Student: The target is a YdhG-like domain-containing protein from Actinomycetes: MAQPTVEEFLADLQHPRADDVRRIRAAIMAGNAELTEHVKWKAPSFCSRGVDRVTFRLFPTDHLQLVFHRGVTPQDTEGFEFGDDAGLLRWVAPDRAVLTLGDPAEVAAQQQAIVALVNRWVAV

The starting binder is a nanobody: EVQLVESGGGVVQPGGSLRLSCAASGFTISKFILYWYRQAAGIERELIASILRDGSTYYVDSVKGRFTISRDNSENTMYLQMNSLRAEDTGLYYCAALRVNTYYGSGGDTKYWGQGTLVTVSS

Structure prediction before any mutation:
Amino acid sequence: MAQPTVEEFLADLQHPRADDVRRIRAAIMAGNAELTEHVKWKAPSFCSRGVDRVTFRLFPTDHLQLVFHRGVTPQDTEGFEFGDDAGLLRWVAPDRAVLTLGDPAEVAAQQQAIVALVNRWVAV
Amino acid sequence: EVQLVESGGGVVQPGGSLRLSCAASGFTISKFILYWYRQAAGIERELIASILRDGSTYYVDSVKGRFTISRDNSENTMYLQMNSLRAEDTGLYYCAALRVNTYYGSGGDTKYWGQGTLVTVSS
């Protein structure tokens, strides 16, 4: 088997935050019918129009993160703009950011905002 | 010196109201996500409300409809309006402020905590 499905991957996942991974994955997929998902980089990855755009970072296990990106190929960032009015993203490049999912209560508090952010991100 | 200082706690009868304040000094709250937590005796601290930088709010079910979180960036203060108070609302109320750092690899996010203000809802 080359790659498990996201469902198969999550069924076998050994992670302290596995319930939050499942919950956030489900909310993201429910919030955008045009996203596809697959396992890449040993994590669930959400794709728009054939490009990986939001990917879980599951390791090290003391953090749970979503990486907002524009795929594996570097892109020209001239003129690229994206506003994070909610204050959830840590920017590591002009077009690459990390959202850290805090403890379970913070994740529950931010879930709707995270889904909205993903939907805006994949449209640019 | 960075501080968050809660005030406005006190003793109130069931059905009553209190307004808690959380005043920040040494930093500006405008770039922070703000939280209220409460802790009853012998229980772990629980998040009860949050407000994001853009004003979006969240409440746990037990306080939804009764409590309102707000922020006033010009006064560097956040508030929790508590209405229709119940005995189970008794506890120590903490504010917290989180800034997601934009500088990756510098040691992570910044989170500050207040020392708490006591709310007692007496029968």

How does it sit?

Tutor: Numbering each chain sequentially, the binder's CDR2 meets the target loop at Asp85 to Gly87, and its Tyr58 rests on a target helix. CDR3 lies along target Leu88 to Val92, where the loop becomes a strand. Binder Tyr35, Tyr37 and Lys111 gather around target Glu106. All structures and binding effects here are computed estimates awaiting experimental confirmation. Each trial mutates the template, the best design so far.

Student: The first trial changes tyrosine 35 to alanine and aspartate 54 to isoleucine. What happens?

Tutor: Tyr35 touches target Glu106 and hydrogen-bonds to Gln110; Asp54 rests on target Asp85 and Ala86, bonding backbone to backbone with Asp85. Predicted affinity falls. No reliable pose emerges; isoleucine may suit that polar spot poorly, but neither mutation is isolated.

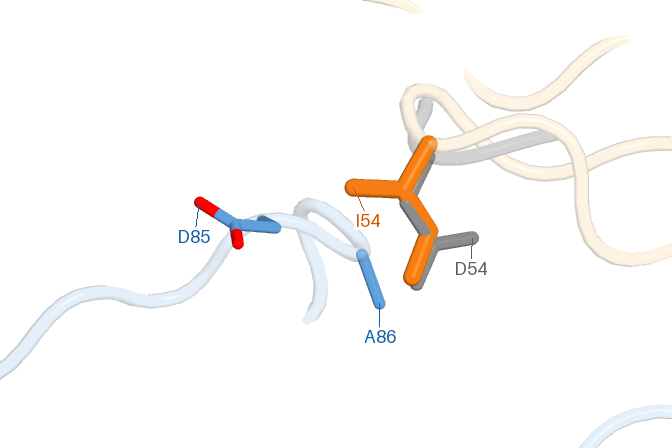
Aspartate 54 to isoleucine, overlaid on the template's pose, with the old side chain gray, the new orange, and target Asp85 and Ala86 blue. Dashes in these pictures mark polar contacts in a single prediction; only those that persist from model to model count as bonds in the text.

Student: What about tyrosine 103 to methionine, in CDR3?

Tutor: Tyr103 only grazes target Trp91. Predicted binding is reduced, and the binder's placement becomes uncertain. So faint a contact doesn't explain the loss.

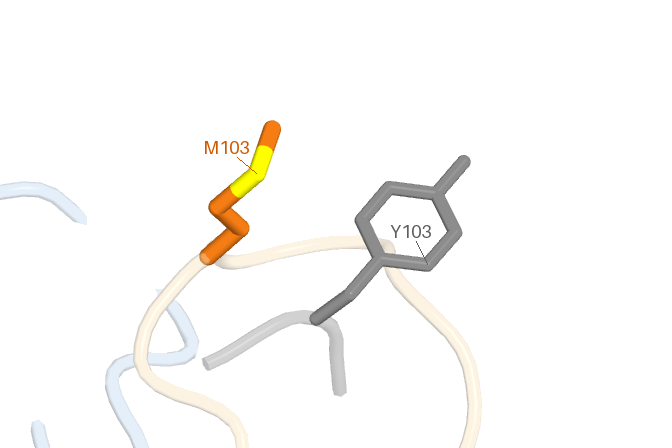
Tyrosine 103 to methionine, with no target residue near enough to draw.

Student: And arginine 53 to isoleucine, in CDR2?

Tutor: Arg53 lies against target Ala86 and Gly87, with a backbone hydrogen bond to Ala86. This is a predicted loss, without a dependable pose. Isoleucine branches close to the backbone, perhaps crowding this turn.

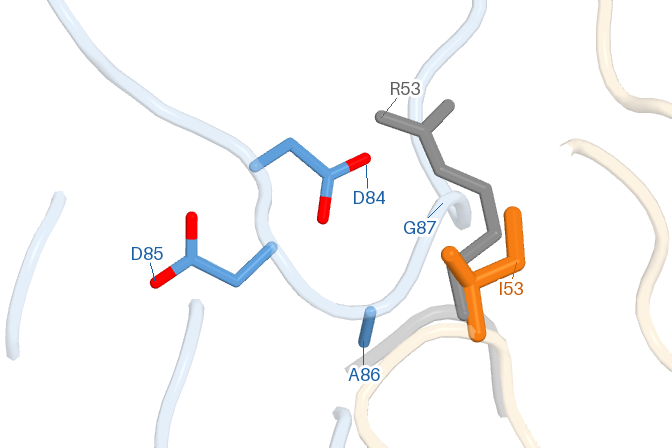
Arginine 53 to isoleucine, beside target Asp84 to Gly87.

Student: Next door, leucine 52 to isoleucine?

Tutor: Leu52 contacts target Ala86. The variant is less likely to bind, by the model, and has no clear placement. Both residues are similarly hydrophobic, so shape probably matters.

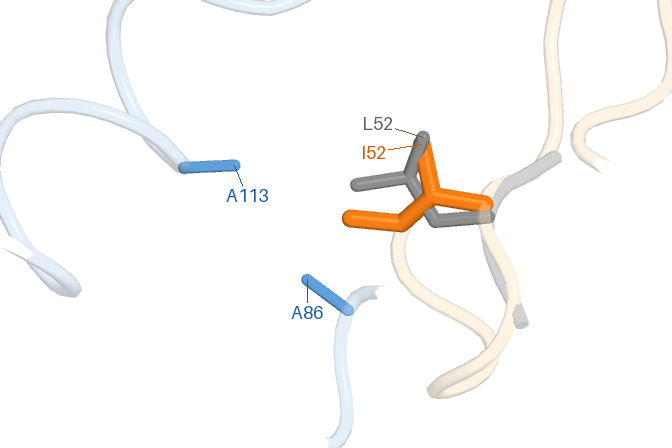
Leucine 52 to isoleucine, near target Ala86 and Ala113.

Student: How about threonine 102 to proline with glycine 108 to proline, in CDR3?

Tutor: Thr102 brushes target Trp91, while Gly108 has no lasting contact. Predicted affinity rises, and both mutations enter the template. Binder Pro102 and Tyr104 now hydrogen-bond backbone to backbone with target Trp91. Target Arg90 gains a bond to the binder's Gly107 backbone and a light touch from Pro108, though binder Val100 leaves target Leu89 and Arg90. The prolines may together stiffen CDR3 into a shape matching the strand.

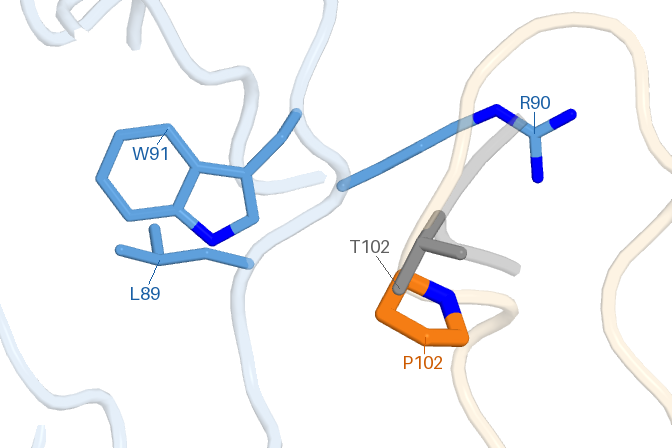
Threonine 102 to proline, beside target Leu89, Arg90 and Trp91.

Student: Then aspartate 54 to asparagine with lysine 111 to arginine?

Tutor: Asp54 sits against target Asp85 and Ala86, and Lys111 in CDR3 forms a salt bridge with target Glu106. Predicted binding is improved, so both are kept. Asn54 adds a hydrogen bond to Asp85, and Arg111 preserves the bridge. Removing a negative charge beside Asp85 plausibly helps, although either mutation could contribute.

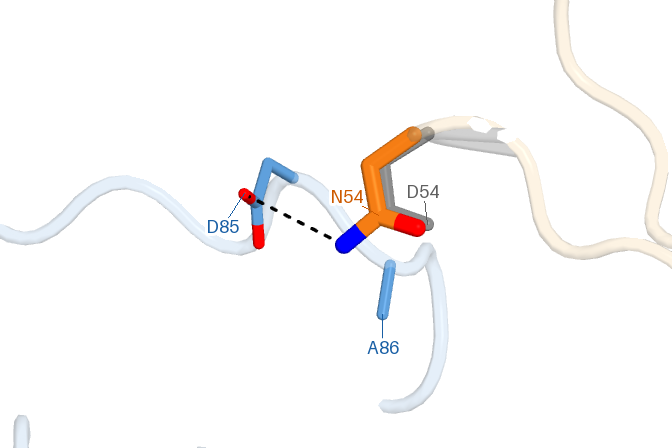
Aspartate 54 to asparagine, against target Asp85 and Ala86.

Student: What does tyrosine 104 to proline do?

Tutor: Tyr104 bonds to the backbone of target Trp91 and leans on Val92. Predicted affinity falls sharply, leaving no trustworthy pose. Proline lacks a backbone amide hydrogen and restricts the chain, which likely disrupts strand pairing.

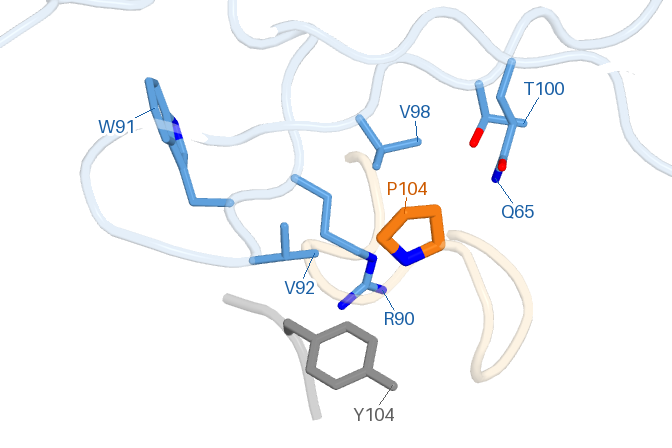
Tyrosine 104 to proline, overlaid on the template's pose near target Arg90, Trp91 and Val92.

Student: And tyrosine 35 to lysine, in CDR1?

Tutor: Tyr35 meets Glu106 and Gln110 on the target helix. The predicted loss is large, and the pose is unresolved. Lysine might seem suited to glutamate, but its charge may sit badly in a confined space, with binder Arg111 already engaging Glu106.

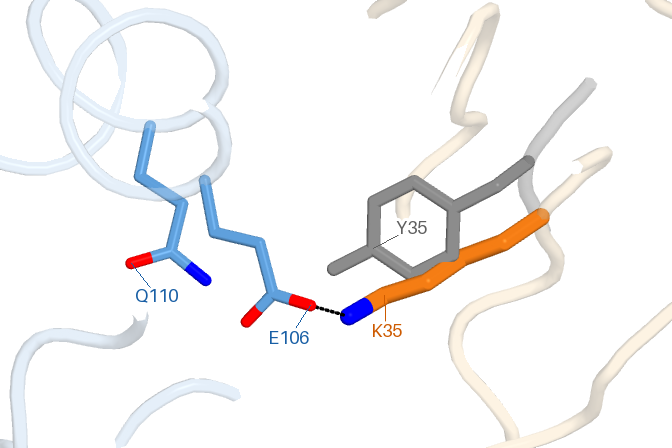
Tyrosine 35 to lysine, near target Glu106 and Gln110.

Student: What about phenylalanine 32 to tyrosine with tyrosine 104 to proline?

Tutor: Phe32 in CDR1 makes no consistent contact; Tyr104 holds target Trp91 and Val92. By the model, this variant is much less likely to bind and cannot be placed reliably. The proline, harmful alone, could account for that.

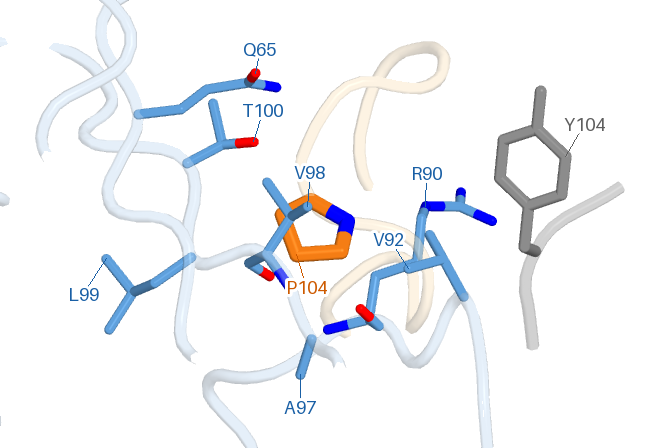
Tyrosine 104 to proline, overlaid on the template's pose near target Arg90 and Val92.

Student: Arginine 53 to histidine?

Tutor: Arg53 still rests on target Ala86 and Gly87. Predicted binding is greatly reduced. No convincing pose remains; a rigid, polar ring may fit poorly against these small residues.

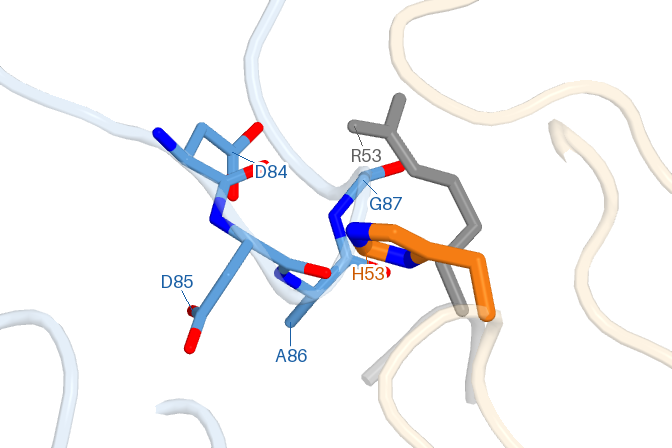
Arginine 53 to histidine, overlaid on the template's pose beside target Asp84 to Gly87.

Student: How does asparagine 54 to arginine fare?

Tutor: Asn54 hydrogen-bonds to target Asp85 and touches Ala86. Predicted affinity falls steeply, with no settled pose. Despite its complementary charge, arginine is probably too long for this close approach.

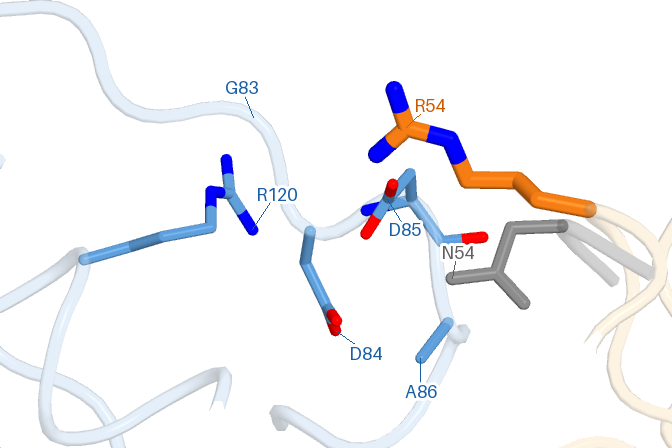
Asparagine 54 to arginine, overlaid on the template's pose near target Asp85, Ala86 and Arg120.

Student: And arginine 53 to leucine?

Tutor: Arg53 covers target Ala86 and Gly87. This brings a predicted gain, and leucine joins the template. It touches the same residues, so the contacts alone don't explain the gain. A nonpolar side chain branching farther out than isoleucine may fit this surface better.

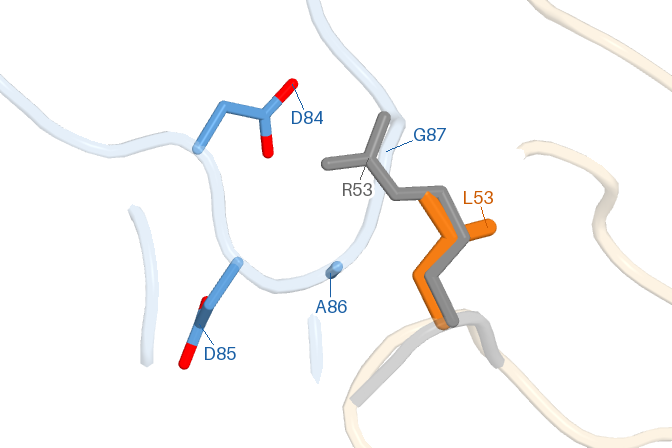
Arginine 53 to leucine, beside target Asp84 to Gly87.

Student: What of leucine 53 to isoleucine with tyrosine 104 to proline?

Tutor: Leu53 contacts target Ala86 and Gly87, and Tyr104 target Trp91 and Val92. A large predicted loss follows, with uncertain placement. Each new residue is unfavorable alone in an earlier trial, so both may contribute.

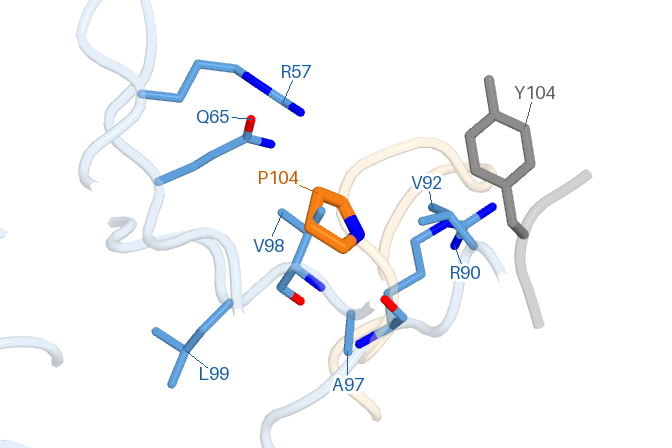
Tyrosine 104 to proline, overlaid on the template's pose near target Arg90, Val92 and Val98.

Student: Tyrosine 35 to asparagine with proline 102 to phenylalanine?

Tutor: Tyr35 engages target Glu106 and Gln110, while Pro102 bonds to the backbone of target Trp91. Predicted binding is reduced. Asn35 makes no persistent contact; Phe102 keeps the backbone bond and adds packing against Trp91. Losing proline's rigidity might outweigh that packing, but this trial cannot separate the mutations.

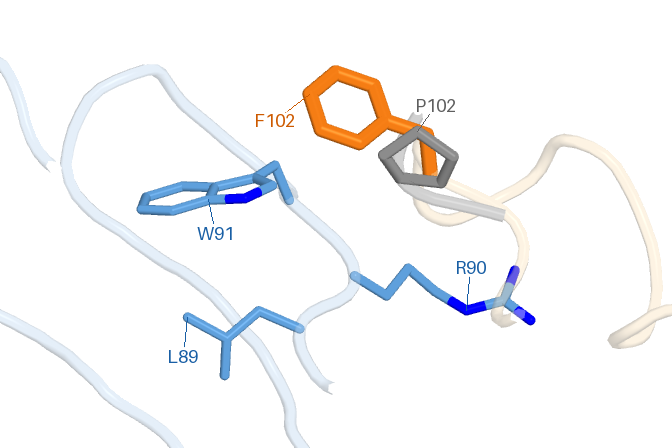
Proline 102 to phenylalanine, beside target Leu89, Arg90 and Trp91.

Student: How about isoleucine 33 to leucine with tyrosine 104 to phenylalanine?

Tutor: Ile33 in CDR1 skims target Ala86, Gly87, Leu88 and Gln110; Tyr104 meets target Trp91 and Val92. Predicted affinity falls markedly. Leu33 settles on Gly87, and Phe104 retains tyrosine's contacts. That leaves the loss unexplained, and either conservative change could be responsible.

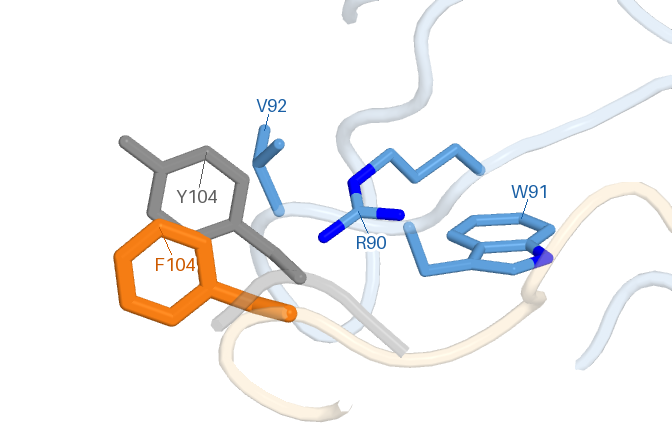
Tyrosine 104 to phenylalanine, beside target Arg90, Trp91 and Val92.

Student: And tyrosine 35 to asparagine alone?

Tutor: Tyr35 lies against target Glu106 and bonds to Gln110. The variant is more likely to bind, by the model, and becomes the template. Asn35 has no stable target contact, and binder Asn101 loses its packing against target Arg90, so contacts don't explain the gain. A compact, neutral residue may let the surfaces settle together. This also points to Phe102 as the likely cause of the earlier paired loss.

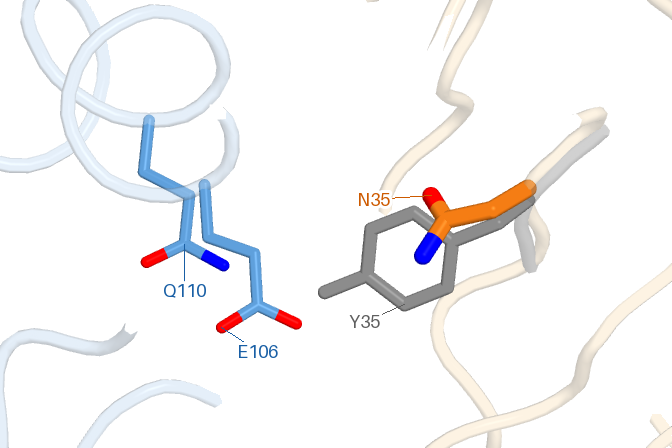
Tyrosine 35 to asparagine, near target Glu106 and Gln110.

Student: What about isoleucine 33 to valine with tyrosine 58 to aspartate?

Tutor: Ile33 lightly touches the target loop and Gln110, while Tyr58 in CDR2 covers target Ala108 and Ala109. Predicted binding is strongly reduced, with no credible pose. A charge probably suits that nonpolar patch less than a ring does, though valine may share the blame.

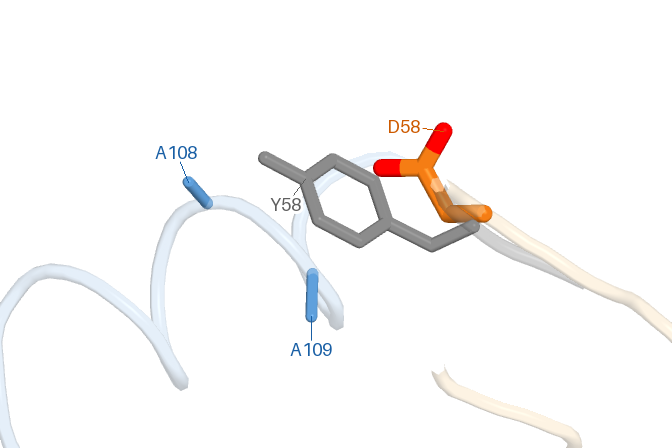
Tyrosine 58 to aspartate, overlaid on the template's pose beside target Ala108 and Ala109.

Student: And asparagine 101 to proline with proline 108 to glutamate?

Tutor: Both CDR3 residues just brush target Arg90. The result is a predicted loss. Pro101 presses against Arg90, while Glu108 only grazes it, forming no salt bridge. Moving the proline may disturb the loop's shape, but the two effects aren't separated.

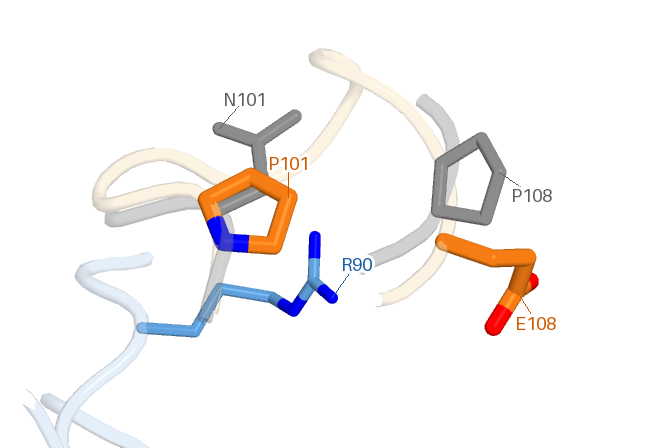
Asparagine 101 to proline and proline 108 to glutamate, beside target Arg90.

Student: Which design is best overall?

Tutor: The one carrying Asn35, Leu53, Asn54, Pro102, Pro108 and Arg111. Its predicted binding is greatly improved over the start, and its interface is confidently modelled: EVQLVESGGGVVQPGGSLRLSCAASGFTISKFILNWYRQAAGIERELIASILLNGSTYYVDSVKGRFTISRDNSENTMYLQMNSLRAEDTGLYYCAALRVNPYYGSGPDTRYWGQGTLVTVSS

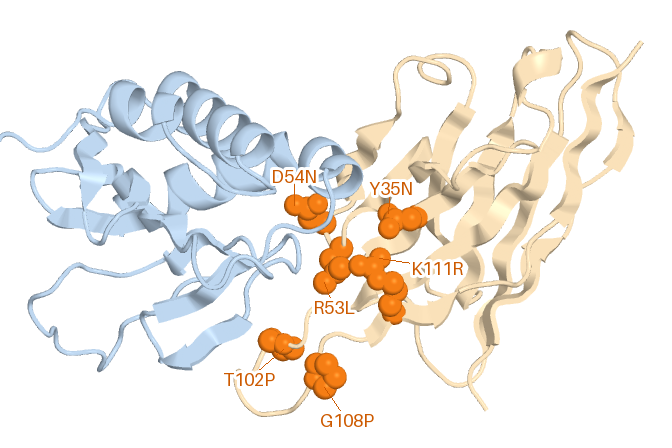
The final complex, with the target pale blue, the binder pale orange and side chains differing from the start as orange spheres.

Student: So what does this target want from a binder?

Tutor: Along the target strand, the predictions favor backbone pairing: binder Pro102 and Tyr104 with Trp91, and binder Gly107 with Arg90. Prolines at 102 and 108 may hold that shape. Binder Tyr104 also covers target Val92, binder Val100 meets target Leu88, and binder Asp109 forms a salt bridge with target Arg90.

At the target loop, they favor leucine at 53 against Gly87 and a small, neutral hydrogen-bonder, asparagine, at 54 against Asp85. At the target helix, they favor framework Leu47 on Ala105, aromatic Tyr58 over Ala108 and Ala109, and positive Arg111 opposite Glu106, with a compact asparagine at binder position 35.

In the binder, they disfavor proline at 104, lysine at 35, isoleucine at 52 or 53, histidine at 53, arginine at 54 and methionine at 103. Phenylalanine at 102 and aspartate at 58 also look unfavorable, though only from paired mutations. Overall, the predictions seem to favor fitting shape over simply adding contacts or opposite charges.